The target was a cupin domain-containing protein from Falsiroseomonas.

Target sequence: MDRTAFEAALPRAGFTESVGQDLPAGDTTPEHSHNFDARLLILSGSLILESGGTRRSYGPGEVFEVPRDTPHAEIAGATGVSYIAGRRR

Starting nanobody (VHH) binder, numbered sequentially like the target: EVQLVESGGGLVQTGDSLRLSCAASGSSDPIKNAAWFRQAPGKQRELVARVTSSGSTGYADFAKVRFTISRDTAKQTVYLQMSSLRPEDTAVYYCAVDIAADVYWGQGTQVTVSS

Co-folded model of the target and the binder:
Amino acid sequence: MDRTAFEAALPRAGFTESVGQDLPAGDTTPEHSHNFDARLLILSGSLILESGGTRRSYGPGEVFEVPRDTPHAEIAGATGVSYIAGRRR
Amino acid sequence: EVQLVESGGGLVQTGDSLRLSCAASGSSDPIKNAAWFRQAPGKQRELVARVTSSGSTGYADFAKVRFTISRDTAKQTVYLQMSSLRPEDTAVYYCAVDIAADVYWGQGTQVTVSS
């Protein structure tokens, strides 16, 4: 999915705010949860999502969600990661 | 168990060339994204070069004329060709690779460039 289409679809699905993030290789976000639903689009690099004892890798153009109150950790891949995250409260 | 073996470092003179290698073993999954980093004493680790799974490359400004990253998927190996080495290139060089849903880092190989 391209960035323009992703951002255009966010309000219709109730995602009313979004943020861009860049994480360098080796950067991690320890296990946490949030009180909003998140929908992410990977722009470049890769993000490894660790949740429920499993890991999944997401690359450019891939979209995924992290529901509210879901414990997860994030690991930037070997080339870092850039992404946009929509939030639905 | 995936293992990365880095090689090719050493002590060289200003103007010399070196080729660093980073070979992965212990997985049948291919290397996807890969990168080389370096860290000099007292400095933060910095990107040198990267190559994506699609083959696109990127370089730090100090590297883009003198260094070349490449990947040999058949050998599960990532290379950094360094030419025209300078004393300021002295650092420990690390490779990082994506394999499946994991990121692996090498232990580092020392490159020392004397005047």

All structures and binding effects described here were predicted by computation, and none was measured experimentally.

## Mutant 1: K32R

The first change was K32R in CDR1, where the lysine grazed target S57. Modeling suggested that the binder lost affinity, so the starting design remained the current lead. The mutant could not be placed reliably on the target. Since the positive charge was preserved, arginine's larger head group may have been responsible, although so marginal a contact explained little.

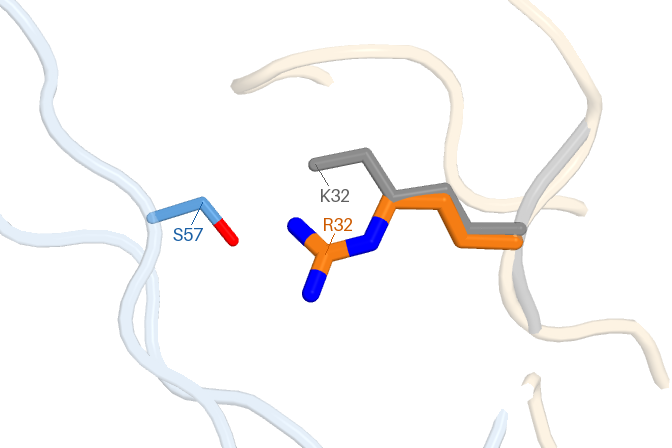
K32R near target S57, with the old side chain in gray, the new one in orange and target residues in blue. Only one of the repeated predictions is pictured each time, with dashes for its possible hydrogen bonds; the description keeps to bonds found in a majority of the models.

## Mutant 2: D98N and A101L

Both changes lay in CDR3. Binder D98 hydrogen-bonded to target S46 and the A78 backbone and rested against G77 and A78, while binder A101 met target R55 and R56. Judged against the current lead, the mutant's predicted hold was far looser, and it was discarded. No dependable binding mode emerged. Neutralizing D98 may have weakened its hydrogen bonds, or leucine may have crowded the arginines.

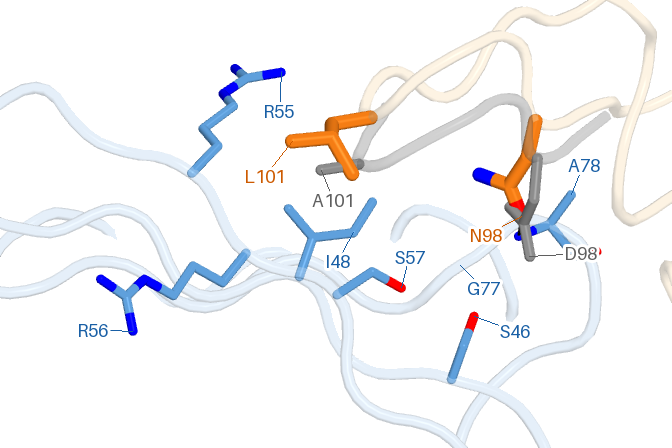
D98N and A101L with target S46, R55, R56, G77 and A78.

## Mutant 3: V51I

V51I lengthened a CDR2 side chain at a position in marginal contact with target T79. This mutant was predicted to bind about as tightly as the current lead and was not adopted. Isoleucine likewise only brushed T79, suggesting that the extra methylene group added nothing to the interface.

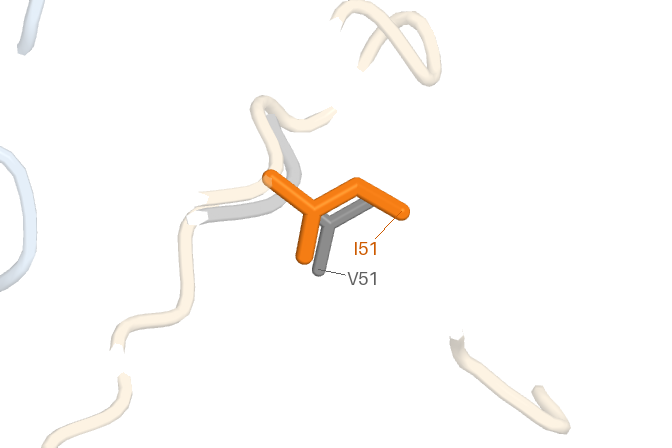
V51I, with no target residue near enough to be drawn.

## Mutant 4: N33F and D98G

N33F put an aromatic ring where CDR1 lay against target T79, and D98G removed the CDR3 side chain that bonded to target S46 and A78. With these changes, predicted affinity fell sharply, and the current lead stood. The complex was too uncertain for contacts to be assigned. Glycine cannot make aspartate's side-chain hydrogen bonds, a plausible cause, though the ring may also have contributed.

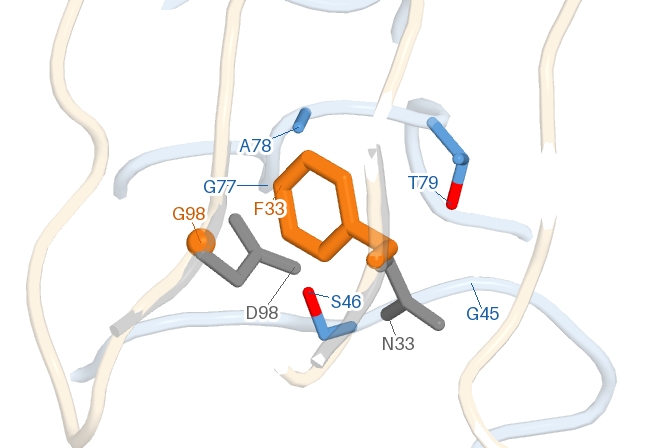
N33F and D98G overlaid on the earlier pose, with target S46, G77, A78 and T79.

## Mutant 5: A34L, V97M and D98N

Binder A34 in CDR1 lightly touched target A78 and T79, and V97 in CDR3 skimmed target A78. Both were enlarged, by A34L and V97M, while D98N neutralized the hydrogen-bonding aspartate. Modeling indicated a large loss of affinity, and the mutant was dropped. Its position on the target was unresolved. D98N was shared with mutant 2, but the added bulk could equally have disturbed the nanobody's own packing.

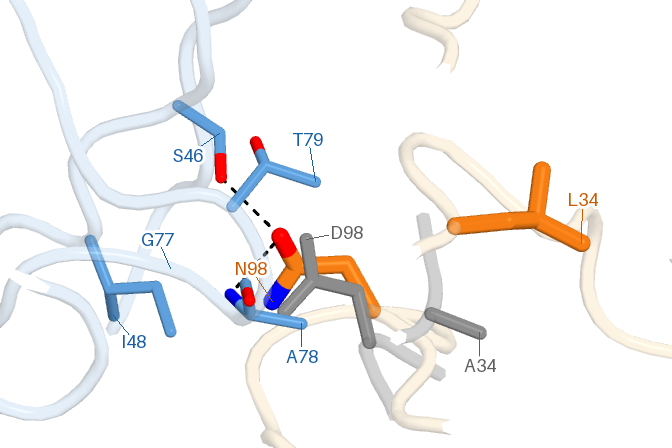
D98N and A34L with target S46, G77, A78 and T79.

## Mutant 6: A35Q, R50L and A101D

A35Q altered a CDR1 residue at the fringe of target A78 and T79, R50L replaced a CDR2 arginine lying against target T79, and A101D placed an acid beside target R55 and R56. Relative to the current lead, the predicted hold was much weaker, and none was retained. No credible arrangement was found. Any attraction between the aspartate and the target arginines was apparently absent or outweighed.

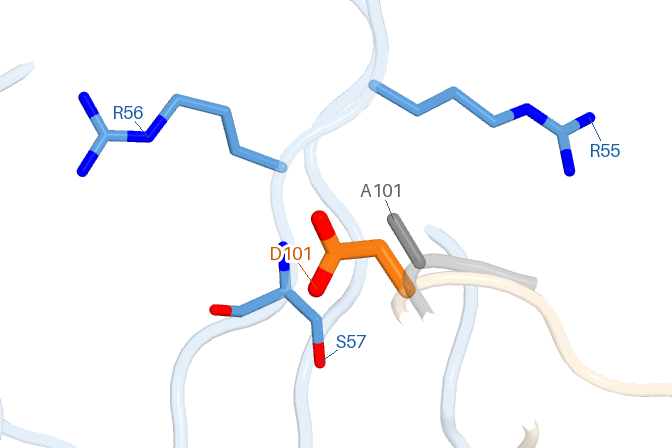
A101D overlaid on the earlier pose, with target R55, R56 and S57.

## Mutant 7: N33W and A34G

These changes affected adjacent CDR1 residues: N33, which contacted target T79, and A34, which grazed target A78 and T79. The mutant was predicted to bind far more loosely and was set aside. It had no well-defined bound position. As in mutant 4, an aromatic ring may have been too large beside T79, although glycine could also have loosened the binder's backbone.

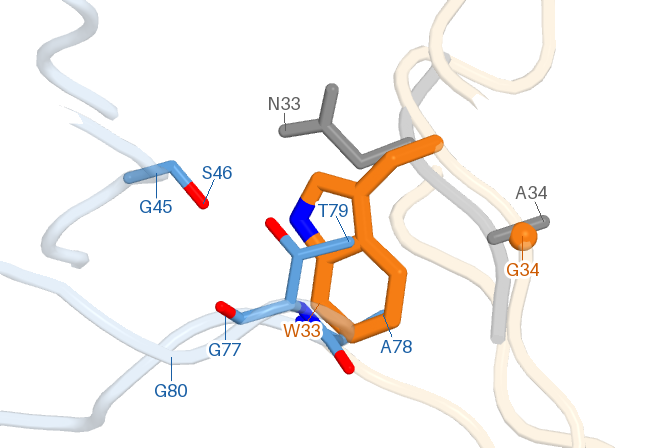
N33W and A34G overlaid on the earlier pose, with target S46, A78 and T79.

## Mutant 8: R50N and D102E

R50N shortened the CDR2 residue against target T79, and D102E lengthened the CDR3 acid that formed a salt bridge with target R55. Through these changes, computed affinity dropped steeply, leaving the current lead in place. New contacts could not be established. Because glutamate kept the charge, lost reach at binder position 50 was a reasonable suspect, but neither change was tested alone.

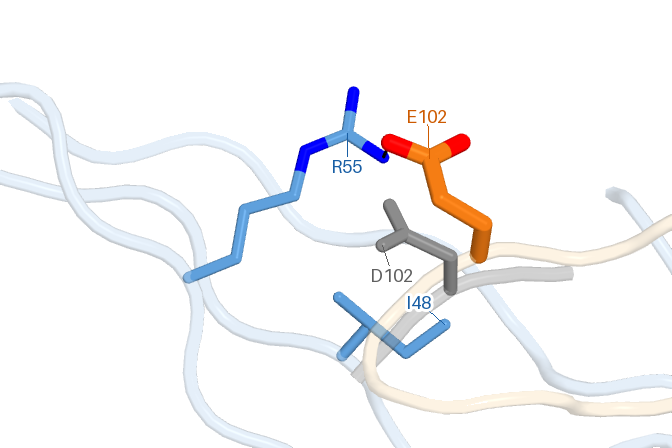
D102E with target I48 and R55.

## Mutant 9: N33P, D98S and V103P

Prolines replaced binder N33, next to target T79, and V103, a CDR3 residue nestled against target I48, G77 and A78. D98S shortened the side chain bonded to target S46 and A78. Modeling suggested a severe loss of affinity, and the mutant was rejected. No trustworthy complex was obtained. Proline restricts the backbone and lacks an amide hydrogen, so either loop may have been distorted, besides any cost of losing the aspartate.

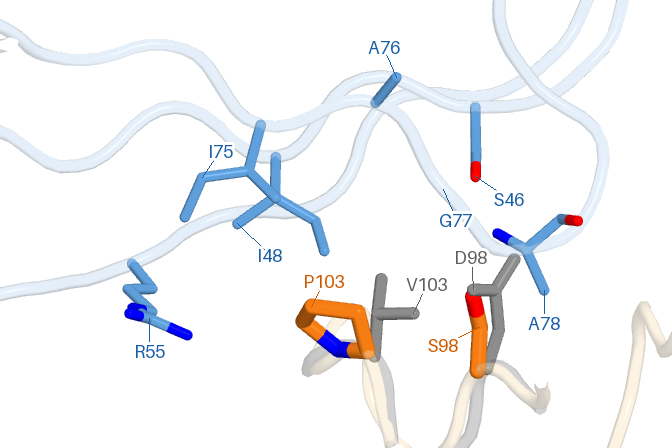
V103P and D98S overlaid on the earlier pose, with target S46, I48, G77 and A78.

## Mutant 10: A35G, A96F and D98S

A35G trimmed a CDR1 residue bordering target A78 and T79, A96F enlarged a CDR3 residue seated against target A78, and D98S again replaced the aspartate bonded to target S46 and A78. Against the current lead, the predicted grip was far weaker, and nothing was carried forward. The binding mode was undetermined. Phenylalanine may not have fitted where two alanines had met, and serine may have been too short to preserve the hydrogen bonds.

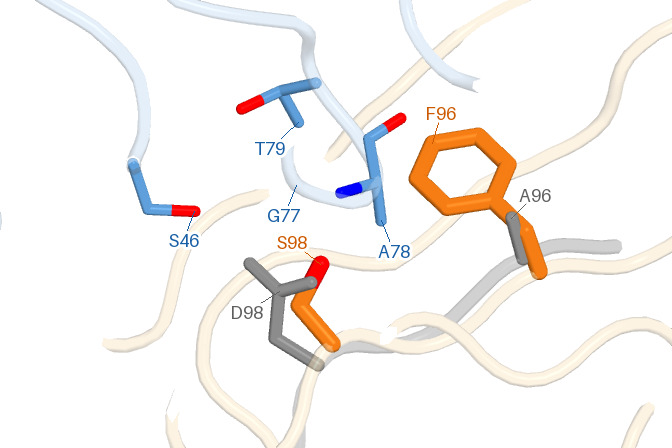
D98S and A96F overlaid on the earlier pose, with target S46, G77, A78 and T79.

## Mutant 11: D98W

D98W alone exchanged the aspartate contacting target S46, G77 and A78 for the largest aromatic side chain. The mutant was predicted to bind much more loosely and was discarded. It could not be docked with confidence. This isolated position 98 as sensitive, probably because an indole could neither fit the small site nor accept hydrogen bonds like a carboxylate.

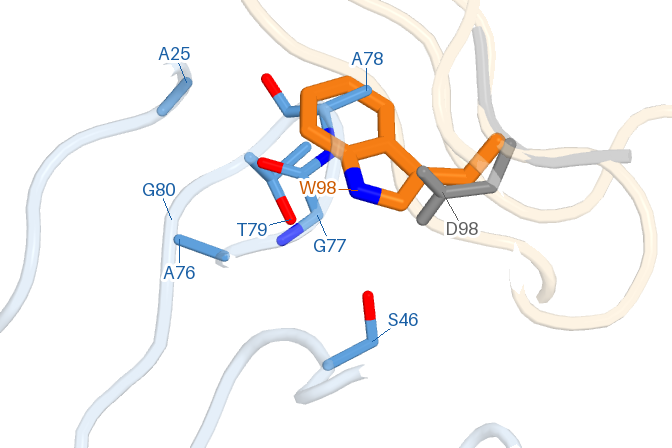
D98W overlaid on the earlier pose, with target S46, G77, A78 and T79.

## Mutant 12: A101V and V103A

Within CDR3, A101V added bulk against target R55 and R56, while V103A removed bulk from target I48, G77 and A78. With this pair, predicted affinity fell greatly, and the starting design remained the current lead. No reliable interface was modeled. Branching at position 101, lost nonpolar surface at position 103, or both could have been responsible.

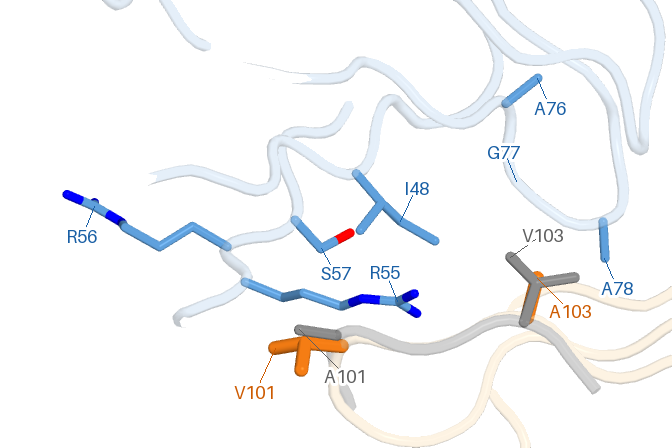
A101V and V103A with target I48, R55, R56, G77 and A78.

## Mutant 13: V103L

V103L extended the CDR3 side chain that lay against target I48, G77 and A78. Modeling suggested that the binder gained affinity, and this mutant became the current lead. Leucine kept only the A78 contact, so the contacts did not account for the gain. Its greater length and lack of branching next to the backbone may have suited this nonpolar patch.

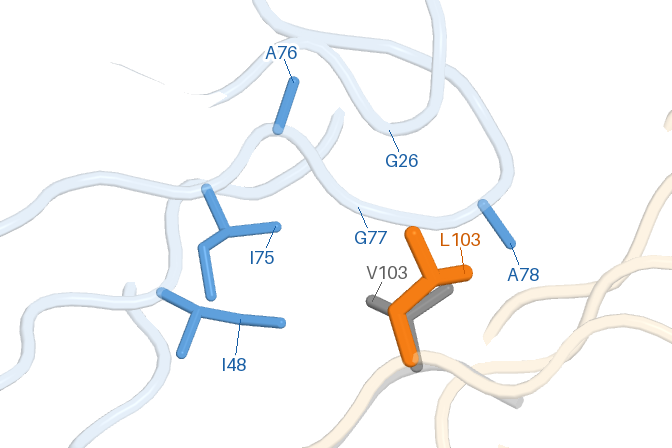
V103L with target I48, G77 and A78.

## Mutant 14: A100G and D102Y

In CDR3, A100G removed a methyl group from a residue grazing target S57, and D102Y replaced the salt-bridge partner of target R55. Judged against the current lead, the predicted hold was firmer, and both changes joined V103L in the new lead. G100 still brushed S57, while Y102 lay against R55. Aromatic rings can pair favorably with arginine, and glycine may have relaxed the loop. Their shares could not be separated, but the salt bridge appeared dispensable.

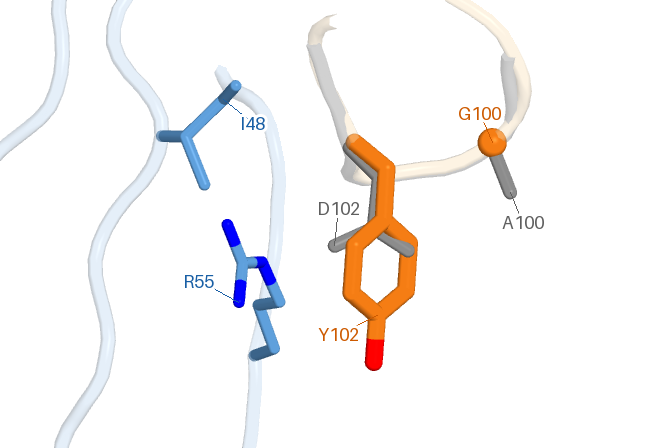
D102Y and A100G with target I48 and R55.

## Mutant 15: Y102H and L103R

Y102H put a smaller ring against target R55, and L103R introduced a charge where leucine now contacted target G77 and A78. This mutant was predicted to bind far more loosely, so mutant 14 remained the current lead. Its placement was uncertain. Arginine was plausibly ill suited to a nonpolar patch near the positively charged target R55, though histidine may have shared the blame.

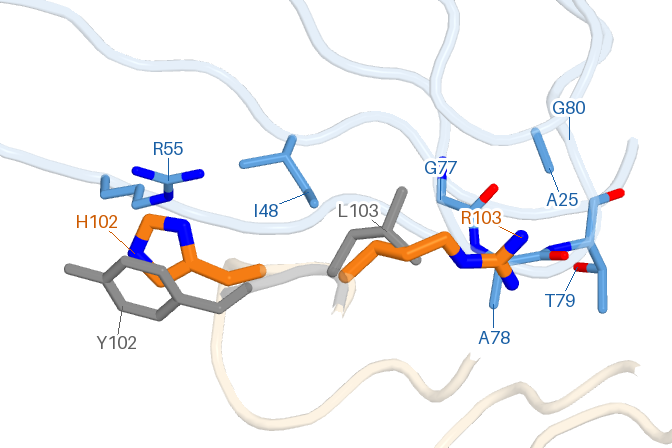
L103R and Y102H overlaid on the earlier pose, with target I48, R55, G77 and A78.

## Mutant 16: K32G, T52D and G58D

K32G removed the CDR1 lysine that grazed target S57, while T52D and G58D added acids at CDR2 positions without persistent target contacts. Through these changes, predicted affinity rose, and all three entered the current lead. None of the new residues consistently touched the target. However, binder N33 exchanged a hydrogen bond to target S46 for one to T79, and binder R50 gained one to the T79 backbone. The benefit was therefore probably indirect and could not be credited to any single change.

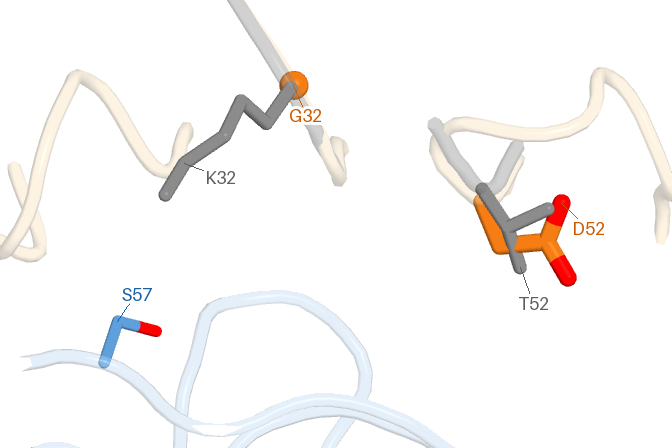
K32G and T52D with target S57.

## Mutant 17: D98G

D98G, now made alone, deleted the side chain that hydrogen-bonded to target S46 and A78 and lay against G77. Modeling indicated a large loss of affinity, and the current lead was kept. No convincing bound structure resulted. Since glycine added no bulk, crowding alone could not explain the sensitivity of position 98, which pointed to the aspartate's own interactions.

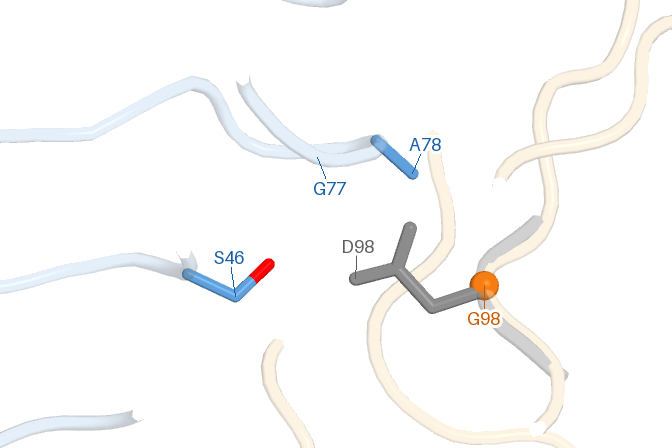
D98G overlaid on the earlier pose, with target S46, G77 and A78.

## Mutant 18: G100H

G100H placed a ring at the CDR3 position that skimmed target S57. Compared with the current lead, the predicted hold was looser, and the change was not kept. Histidine made no lasting target contact, and binder N33 regained its hydrogen bond to target S46. The loop may have accommodated small residues such as glycine and alanine more readily.

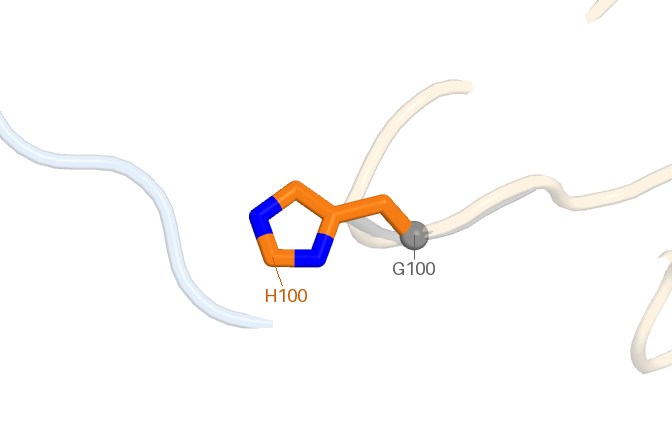
G100H, with no target residue near enough to be drawn.

## Final design and target preferences

Mutant 16 was the best design overall, carrying K32G, T52D, G58D, A100G, D102Y and V103L. It was predicted to bind far better than the starting design, with moderate confidence in the modeled interface.

Final sequence: EVQLVESGGGLVQTGDSLRLSCAASGSSDPIGNAAWFRQAPGKQRELVARVDSSGSTDYADFAKVRFTISRDTAKQTVYLQMSSLRPEDTAVYYCAVDIGAYLYWGQGTQVTVSS

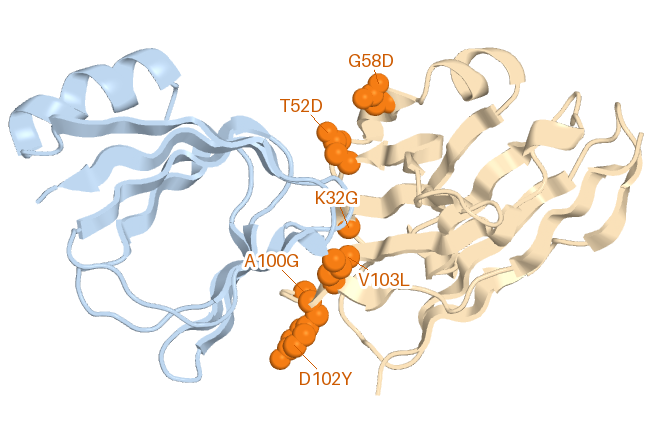
The final complex, with the target in pale blue, the binder in pale orange and the changed side chains as orange spheres.

The predictions favored a binder that gripped the target's G77–T79 loop and neighboring S46, with CDR3 also covering the strand bearing R55 and R56. The clearest preference was for aspartate at binder position 98, hydrogen-bonded to target S46 and the A78 backbone. Every mutant lacking it fared far worse, including the isolated glycine and tryptophan changes.

Against target G77 and A78, the predictions favored nonpolar leucine over valine at binder position 103. Tyrosine at 102 suited target R55 when paired with glycine at 100. The final interface also retained small alanines at binder position 96, against target A78, and at 101, whose backbone bonded to target R55. Polar binder residues N33 and R50 hydrogen-bonded to target T79, while framework F37 and W105, which were never varied, rested against target A25.

Besides replacing D98, the single changes to avoid were arginine at binder position 32 and histidine at 100. Aromatic rings at 33 or 96, larger residues at 101, replacement of R50, and alanine, proline or arginine at 103 also appeared disfavored, although these were tested only alongside other changes.